# Shaping an antibody against a barstar domain

How does an antibody hold a surface where charged side chains, which are costly to take out of water, lie among hydrophobic ones? That is the problem posed by this site on a barstar (barnase inhibitor) domain-containing protein from Flavobacteriia. All structures and binding effects here are computed, and only experiments could confirm them.

Target: MHELKPHSGWESRYRATEDPRCPFYLEQGAPEMGYHRMYDFVIHPEWDSVGCETLFVKQLFADYEQGYVVLELIGEWNDAIHNDVMEVKRRFADPLLVQGIDKFLLIADNLLNFHAGESDYYAEWAEETEGGWVVMLNARDHVLQDLADARLTRYLWAGERYRFGGWRAQDPLALCQGVDQMIQRQLGF

Starting antibody Fv: VH: EVKLVESGGGLVQPGGSLRLACATSGFKNSNGRMSWVRQPPGKALEWLGFIGTKSQGNTTEYSASVKGRFTISRDNSQSSLYLQMNTLRAEDSATYYCARYQHYDTFLTVYWGQGTLVTVSA VL: DIVMTQSPSSLAVSAGEKVTMNCKSSQSLFDEDEGINFVAWYQQKPGQSPKLLIYWASNRASGVPDRFTGSGSGTDFALTISSVQAEDLAVYYCKQHYSGTTFGGGTKLEIK

Predicted starting complex, target first:
């Protein structure tokens, strides 16, 4: 039995419980009673529900002036059964896009599975973040394969070059800026 | 429908100045990186410079051939791109294109305008 | 500055033939940290604006037919058209963005 908590090492830089613009702001003040089991994991109350059955999240950082947000993922992202991309897009991405966020860093170390479905939400998200990006960092090999098989890597930046094992020890703004510099160079022109 | 439309080209004397504009429409977000590229008649393409995104502070970079003479800017709405050309020379005669990267729905697509002709002659 | 040298400057082939054109850079365009060759290929048909064909040396841009293939690494790059069609009449440019941005001189492709 594994008990995993969201990364807490950045709380001196950013606390989602103190950010009224965080999409999960009201939900963070009322943790669920008890734990939920998913696969081999016990879902700690510090993780937020995004309206999904098997996917849990935590907003670790936001910089509204530079347009960055970091979201840590745990569990299963299932578009086929649960349409999870709709919940993530509607509950997390849309409010932040209104606030000027255009660079979304999704930490996928604990994203155990991804199941593709038919959805327009990835294309909509990518279109609305033009000039920015949506990056999935540290996605597992089988998750990367599932994204590629579904042709979703044309909307999400993911792959071997987006593996940063030491991300927890980095300053969150410096991490976001490093990813941005890498993507901007890759676009060319 | 995505469009880029250059304007402001024409005939100008050596040593003169000209301001080109690139109007963009059909983009969801006007905050993308944009570039100017020129092509003298019958010759190769030449990159001139770019302006970065709003989140990057609209930073600019220029080729050595135009640095110090040309200035790239964008308006507050970020729907228009400008190229201010000063101290024009005969070798600046070319068709001038604006271009923009876009990767949604069509990964790493570059959109180009139709070009505007600049002729520098006495 | 990085110089991009294209060869041949022009060639003519019959429809259905395979063609390969080359681009050589004055220094390596491969970035070991990103694992990318910073080379692109553009097509410019007569009277038209350029169109991106290939990015990162070998990746086909969206909507580009499978007959276009980019290859190479380091300083030597090639564009191959496996079965040339009449609409492929164009000048083809390579471009680097490893350091600054420069285009090659172009290869003019004619269809007999």
């Amino acid at each position: 039995m594994h008990e995993l908590k969201p990364h807490s090492g950045w709380e001196s830089r950013y606390r989602a419980t103190e950010d009224p613009r965080c999409p999960f702001y009201l939900e963070q003040g009322a943790p669920e009673m008890g734990y939920h089991r998913m696969y081999d994991f016990v879902i700690h109350p510090e993780w937020d529900s995004v309206g999904c059955e098997t996917l849990f999240v935590k907003q670790l950082f936001a910089d509204y002036e530079q347009g960055y947000v970091v979201l840590e993922l745990i569990g299963e992202w299932n578009d086929a059964i649960h349409n999870d991309v709709m919940e993530v897009k509607r509950r997390f991405a849309d409010p932040l896009l209104v606030q000027g966020i255009d660079k979304f860093l999704l930490i996928a170390d604990n994203l155990l599975n991804f199941h593709a479905g038919e959805s327009d939400y990835y294309a909509e998200w990518a279109e609305e973040t033009e000039g920015g990006w949506v990056v999935m960092l540290n996605a597992r090999d089988h998750v990367l394969q599932d994204l590629a098989d579904a042709r979703l890597t044309r909307y999400l930046w993911a792959g071997e070059r987006y593996r940063f094992g030491g991300w927890r020890a980095q300053d969150p703004l410096a991490l976001c800026q490093g990813v941005d510099q890498m993507i901007q160079r890759q676009l060319g022109f | 429908e995505v469009k880029l439309v250059e304007s402001g080209g024409g005939l100008v004397q050596p040593g003169g100045s000209l301001r080109l504009a690139c109007a963009t429409s059909g983009f969801k977000n006007s905050n993308g990186r944009m570039s100017w590229v020129r092509q003298p008649p019958g010759k190769a393409l030449e990159w001139l410079g770019f302006i970065g995104t709003k989140s990057q502070g609209n930073t600019t970079e220029y080729s050595a051939s135009v640095k110090g003479r040309f200035t790239i800017s964008r308006d507050n709405s970020q729907s228009s791109l400008y190229l201010q050309m000063n101290t024009l020379r005969a070798e600046d005669s070319a068709t001038y294109y604006c271009a923009r990267y876009q990767h949604y729905d069509t990964f790493l697509t570059v959109y180009w305008g139709q070009g505007t002709l600049v002729t520098v002659s006495a | 500055d990085i110089v991009m040298t294209q060869s041949p400057s022009s060639l003519a082939v019959s429809a259905g033939e395979k063609v390969t054109m080359n681009c050589k850079s004055s220094q390596s365009l491969f970035d070991e940290d990103e694992g990318i060759n910073f080379v692109a290929w553009y097509q410019q048909k007569p009277g038209q604006s350029p169109k991106l064909l290939i990015y990162w040396a070998s990746n086909r841009a969206s909507g580009v037919p499978d007959r276009f293939t980019g290859s190479g690494s380091g300083t030597d790059f090639a564009l191959t058209i496996s079965s040339v069609q009449a609409e492929d009449l164009a000048v083809y440019y390579c471009k680097q963005h490893y350091s600054g941005t420069t285009f090659g001189g172009g290869t003019k492709l004619e269809i007999k």

Numbering runs sequentially along each chain. Antibody residues are marked heavy or light, and all others are the target's. Each trial is compared with the baseline, the best design so far.

## Trial 1: heavy R33M, heavy Y104N, light I36D

What happens when three loops change at once?

Result: The modelled interaction is essentially unchanged, so the baseline stays. Heavy Met33 rests against Gln184 and Leu187, which arginine hardly engaged, and light Asp36 trades packing for a salt bridge with Arg161. Heavy Asn104 keeps Ala126 but loses tyrosine's reach to Glu127 and Glu130. Gains and losses may cancel.

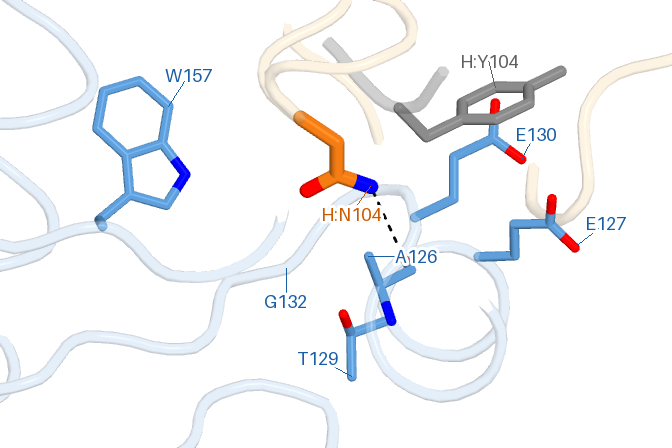
Heavy Y104N near Ala126, Glu127 and Glu130, with the old binder overlaid on the new pose (old side chain gray, new orange, target blue). The close-ups each come from a single predicted structure, whose polar contacts are dashed; only those that persist from model to model count as bonds in the text.

## Trial 2: heavy T106P, light E34L

How do proline in CDR-H3 and leucine in CDR-L1 fare?

Result: The modelled interaction gets stronger, and both carry forward. Heavy Pro106 meets Arg154 and Trp157, where threonine had no lasting contact, and may stiffen the loop. Light Leu34 gives up glutamate's salt bridge with Arg185 and hydrogen bond to Gln186, lying against Met182 and Arg185 instead. Arginine's hydrocarbon stem can plausibly serve as a nonpolar surface.

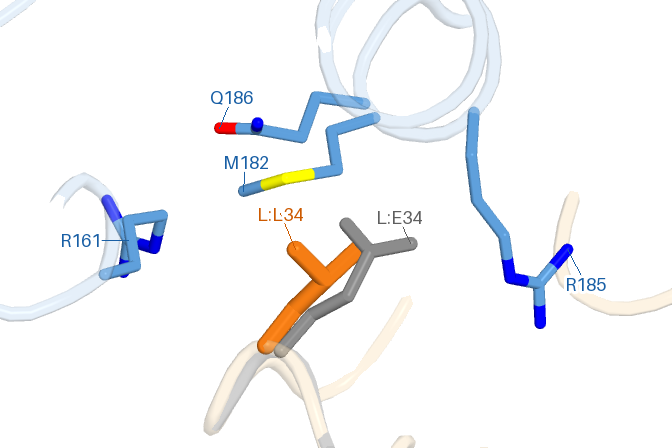
Light E34L beside Arg161, Met182, Arg185 and Gln186.

## Trial 3: heavy Y101V, Q102G, D105G

What do smaller side chains do to CDR-H3?

Result: A stronger modelled interaction makes this the new baseline. Heavy Val101 retains Leu187 and Phe189 without tyrosine's hydrogen bond to the Gly188 backbone. Heavy positions 102 and 105 only graze the target, before and after. Glycines might help the loop settle, but the contacts offer no clear explanation.

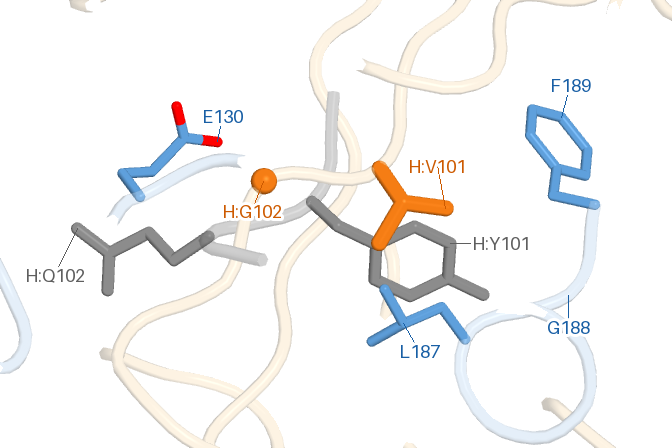
Heavy Y101V and Q102G near Glu130, Leu187, Gly188 and Phe189.

## Trial 4: heavy K28A, S55N

Does it matter if CDR-H1 loses a charge and CDR-H2 gains an amide?

Result: The modelled interaction holds level, and neither substitution is kept. Heavy Ala28 loses lysine's contact with Glu128. Heavy Asn55 replaces serine's hydrogen bond to Asp180 with bonds to Tyr68 and the Gln66 backbone, perhaps an even exchange.

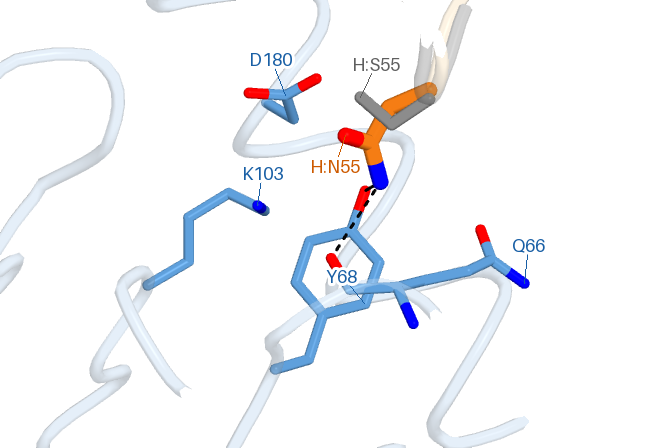
Heavy S55N among Gln66, Tyr68, Lys103 and Asp180.

## Trial 5: heavy G105S, light L34F

What follows from enlarging these two residues?

Result: The modelled interaction gets weaker, so both are dropped. Heavy Ser105 stays as peripheral as glycine, while light Phe34 keeps leucine's partners and adds packing against Arg161. Elsewhere, the salt bridge from heavy Arg100 to Glu130 disappears, as does contact between heavy Val37 and Phe189. Either substitution may shift the fit.

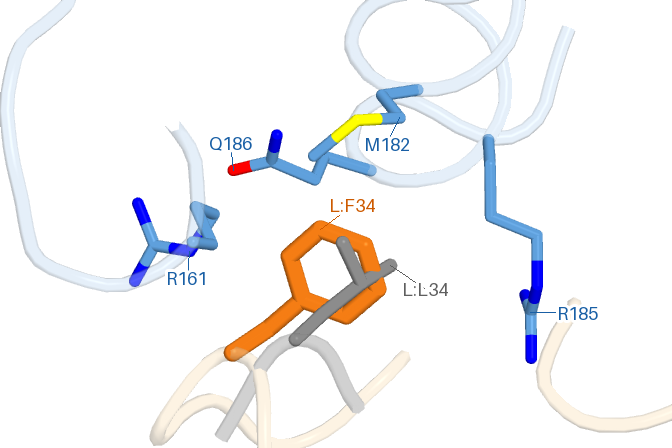
Light L34F beside Arg161, Met182, Arg185 and Gln186.

## Trial 6: heavy K28R, light Y98H

Do related side chains in CDR-H1 and CDR-L3 make a difference?

Result: With no real change in the modelled interaction, the baseline stands. Heavy Arg28 touches Glu128 as lysine did. Light His98 preserves the backbone hydrogen bond to Arg185 and adds side-chain bonding, but heavy His103 loses its bond to the Gly132 backbone.

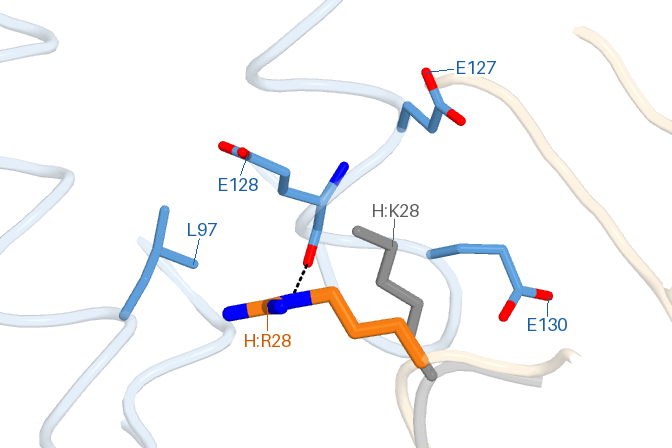
Heavy K28R near Glu127, Glu128 and Glu130.

## Trial 7: heavy F107V, light F38L

How does the antibody respond when aromatic rings become aliphatic?

Result: The pair makes the modelled interaction stronger and joins the baseline. In CDR-H3, heavy Val107 settles against Arg154, which phenylalanine only brushed. In CDR-L1, light Leu38 keeps Arg185 but releases Gln186. Compact side chains may fit better beside these arginines, though neither is tested alone.

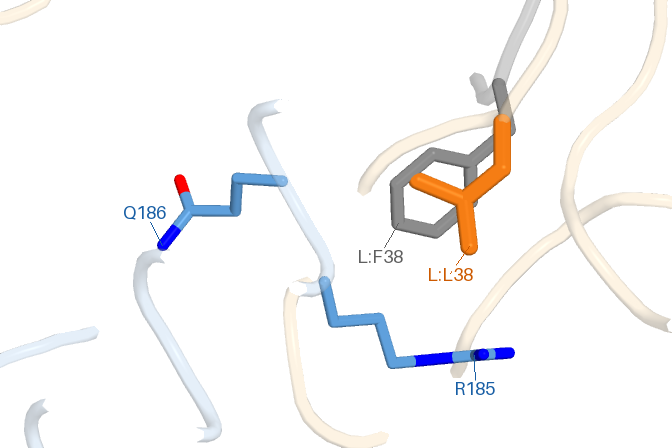
Light F38L beside Arg185 and Gln186.

## Trial 8: heavy G105D, light D31N, light Y98F

What if CDR-H3 gains an acid while the light chain sheds an acid and a hydroxyl?

Result: The modelled interaction becomes far weaker, and all three are discarded. Heavy Asp105 gains a salt bridge with Arg154 and a hydrogen bond to Tyr155. However, light Asn31 loses aspartate's salt bridge with Arg185, light Phe98 no longer makes the backbone bond to that arginine, and heavy Arg100 loses its bridge to Glu130. The new bonds apparently cannot compensate.

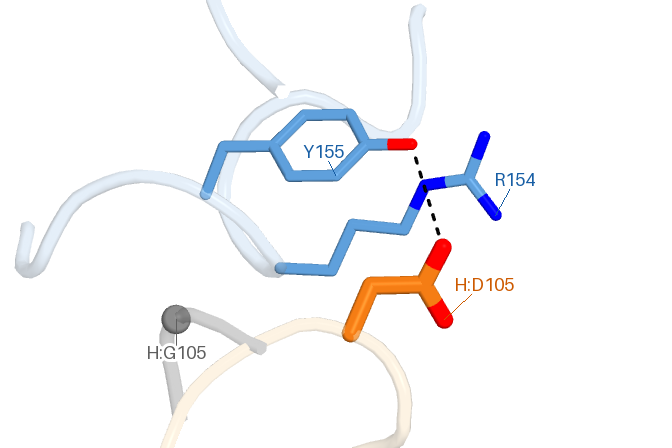
Heavy G105D near Arg154 and Tyr155, with the old binder overlaid on the new pose.

## Trial 9: heavy F27Y, V101Q

What does added polarity in CDR-H1 and CDR-H3 bring?

Result: Little changes in the modelled interaction, so the baseline remains. Heavy Tyr27 meets Glu130 more fully, and heavy Gln101 keeps valine's packing while bonding to the Gly188 and Phe189 backbone. Heavy Arg33 and Ser35 lose their earlier bonds to that stretch, suggesting that hydrogen bonds are largely redistributed.

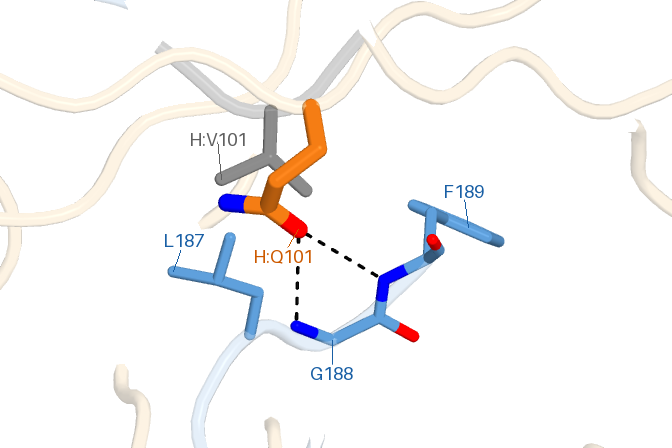
Heavy V101Q beside Leu187, Gly188 and Phe189.

## Trial 10: heavy K28R, N29S

How sensitive are these neighbouring CDR-H1 positions?

Result: The modelled interaction stays about level, and the pair is set aside. Heavy Arg28 makes firmer contact with Glu128, while heavy Ser29 loses asparagine's hydrogen bonds to Asp102 and the Glu130 backbone. Those bonds may contribute little, or arginine may offset their loss.

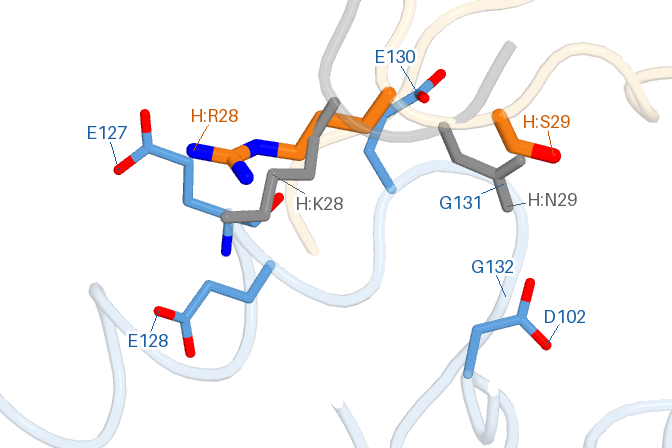
Heavy K28R and N29S near Asp102, Glu128 and Glu130.

## Trial 11: heavy Y104I, heavy L108I, light T101V

How do branched nonpolar residues fare in the CDR3 loops?

Result: Together they give a stronger modelled interaction and are adopted. Heavy Ile104 lies against helical Ala126 and Glu127, giving up tyrosine's contacts with Ala123 and Tyr155. Heavy Ile108 keeps Leu187. Light Val101 reaches Phe189, where threonine had no stable partner; replacing a hydroxyl with a methyl plausibly suits that ring.

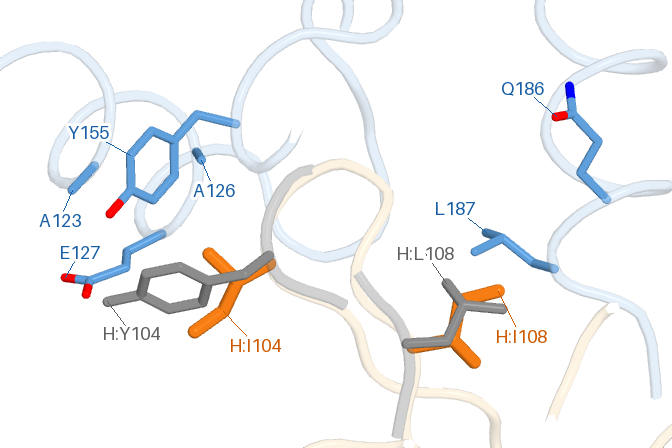
Heavy Y104I and L108I near Ala126, Glu127 and Leu187.

## Trial 12: heavy N29V, I108V

What does valine do at these two positions?

Result: The modelled interaction is much the same, leaving the baseline in place. Heavy Val29 lets go of Asp102 and Gly131, but heavy Asn31 picks up a hydrogen bond to Asp102, perhaps compensating. Heavy Val108 still touches Leu187.

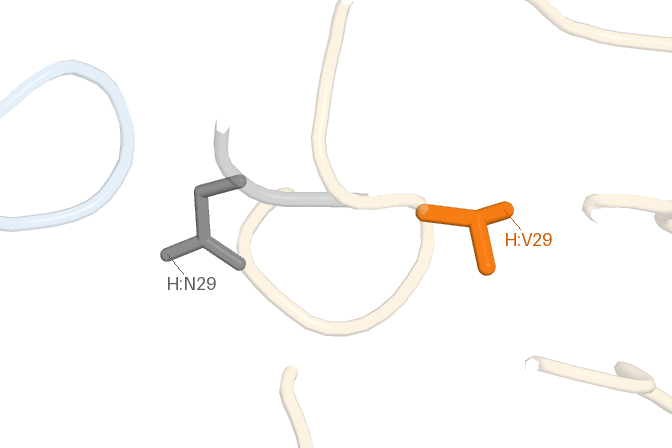
Heavy N29V, with the old binder overlaid on the new pose and no target residue close enough to draw.

## Trial 13: heavy I104D, heavy P106L, light L34I

What happens with an acid and a leucine in CDR-H3, plus isoleucine in CDR-L1?

Result: A far weaker modelled interaction rules out this set. Heavy Asp104 loses isoleucine's packing and may be repelled by Glu127. Heavy Leu106 gains a backbone hydrogen bond with Arg154 but retains only Trp157 from proline's packing along Arg154 to Trp157. Heavy His103 also loses contacts with Glu130 and Gly131. Light Ile34 keeps leucine's partners, making CDR-H3 the likelier cause.

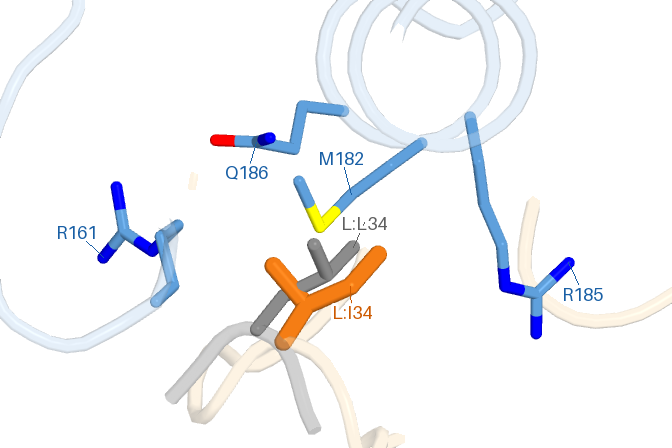
Light L34I beside Arg161, Met182, Arg185 and Gln186.

## Trial 14: heavy N29S, V101L

Does a smaller residue in CDR-H1 with a larger one in CDR-H3 shift the balance?

Result: The modelled interaction is comparable, and neither is retained. Heavy Ser29 loses the bond to Asp102, which heavy Asn31 takes over. Heavy Leu101 touches Leu187 as valine did, while heavy Val37 and light Phe103 lose contact with Phe189.

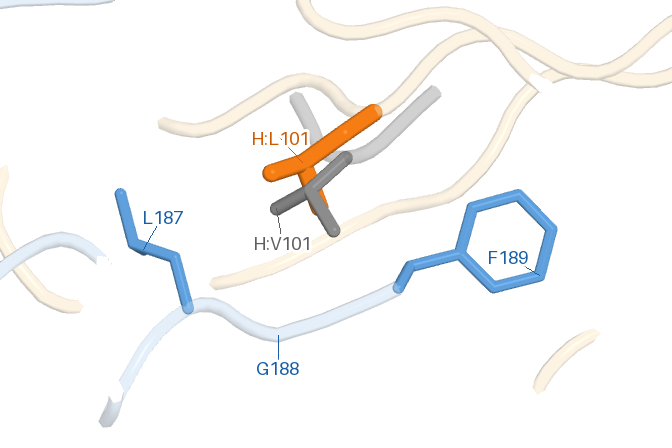
Heavy V101L beside Leu187, Gly188 and Phe189.

## What this target asks of a binder

The best design comes from trial 11 and includes the substitutions from trials 2, 3 and 7. Its modelled interaction is far stronger than the starting antibody's.

Final antibody: VH: EVKLVESGGGLVQPGGSLRLACATSGFKNSNGRMSWVRQPPGKALEWLGFIGTKSQGNTTEYSASVKGRFTISRDNSQSSLYLQMNTLRAEDSATYYCARVGHIGPVITVYWGQGTLVTVSA VL: DIVMTQSPSSLAVSAGEKVTMNCKSSQSLFDEDLGINLVAWYQQKPGQSPKLLIYWASNRASGVPDRFTGSGSGTDFALTISSVQAEDLAVYYCKQHYSGVTFGGGTKLEIK

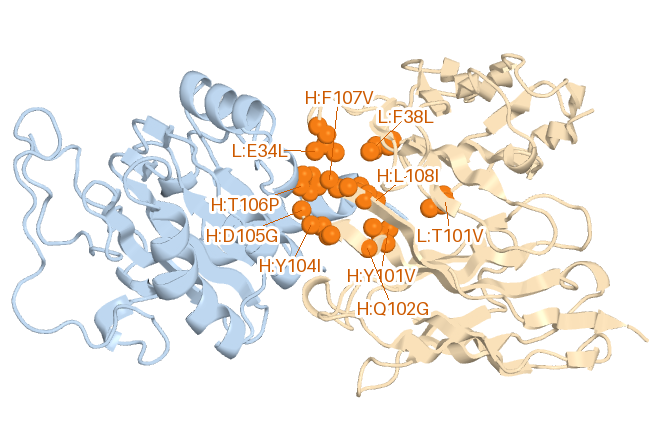
The final complex, with the target pale blue, the antibody pale orange and side chains that differ from the start as orange spheres.

Because the substitutions come in groups, individual roles remain inferences. The predictions favor a largely hydrophobic pocket for Phe189, lined by heavy Val37, Trp47, Val110 and Trp112 and light Val101 and Phe103. They favor compact nonpolar residues in CDR-H3: heavy Ile104 against Ala126 and Glu127, Pro106 and Val107 at Arg154, and Val101 and Ile108 at Leu187, with glycines at heavy 102 and 105.

Around Arg185, the favored design combines aliphatic light Leu34 and Leu38 with light Asp31's salt bridge and light Tyr98's backbone bond. Heavy Arg100 supplies the positive charge for Glu130. Heavy positions 28, 29 and 55 appear tolerant.

The predictions argue against combinations that put acids at heavy 104 or 105, replace heavy Pro106, or strip Arg185 of its polar partners. Extra hydrogen bonds or salt bridges do not reliably make the modelled interaction stronger.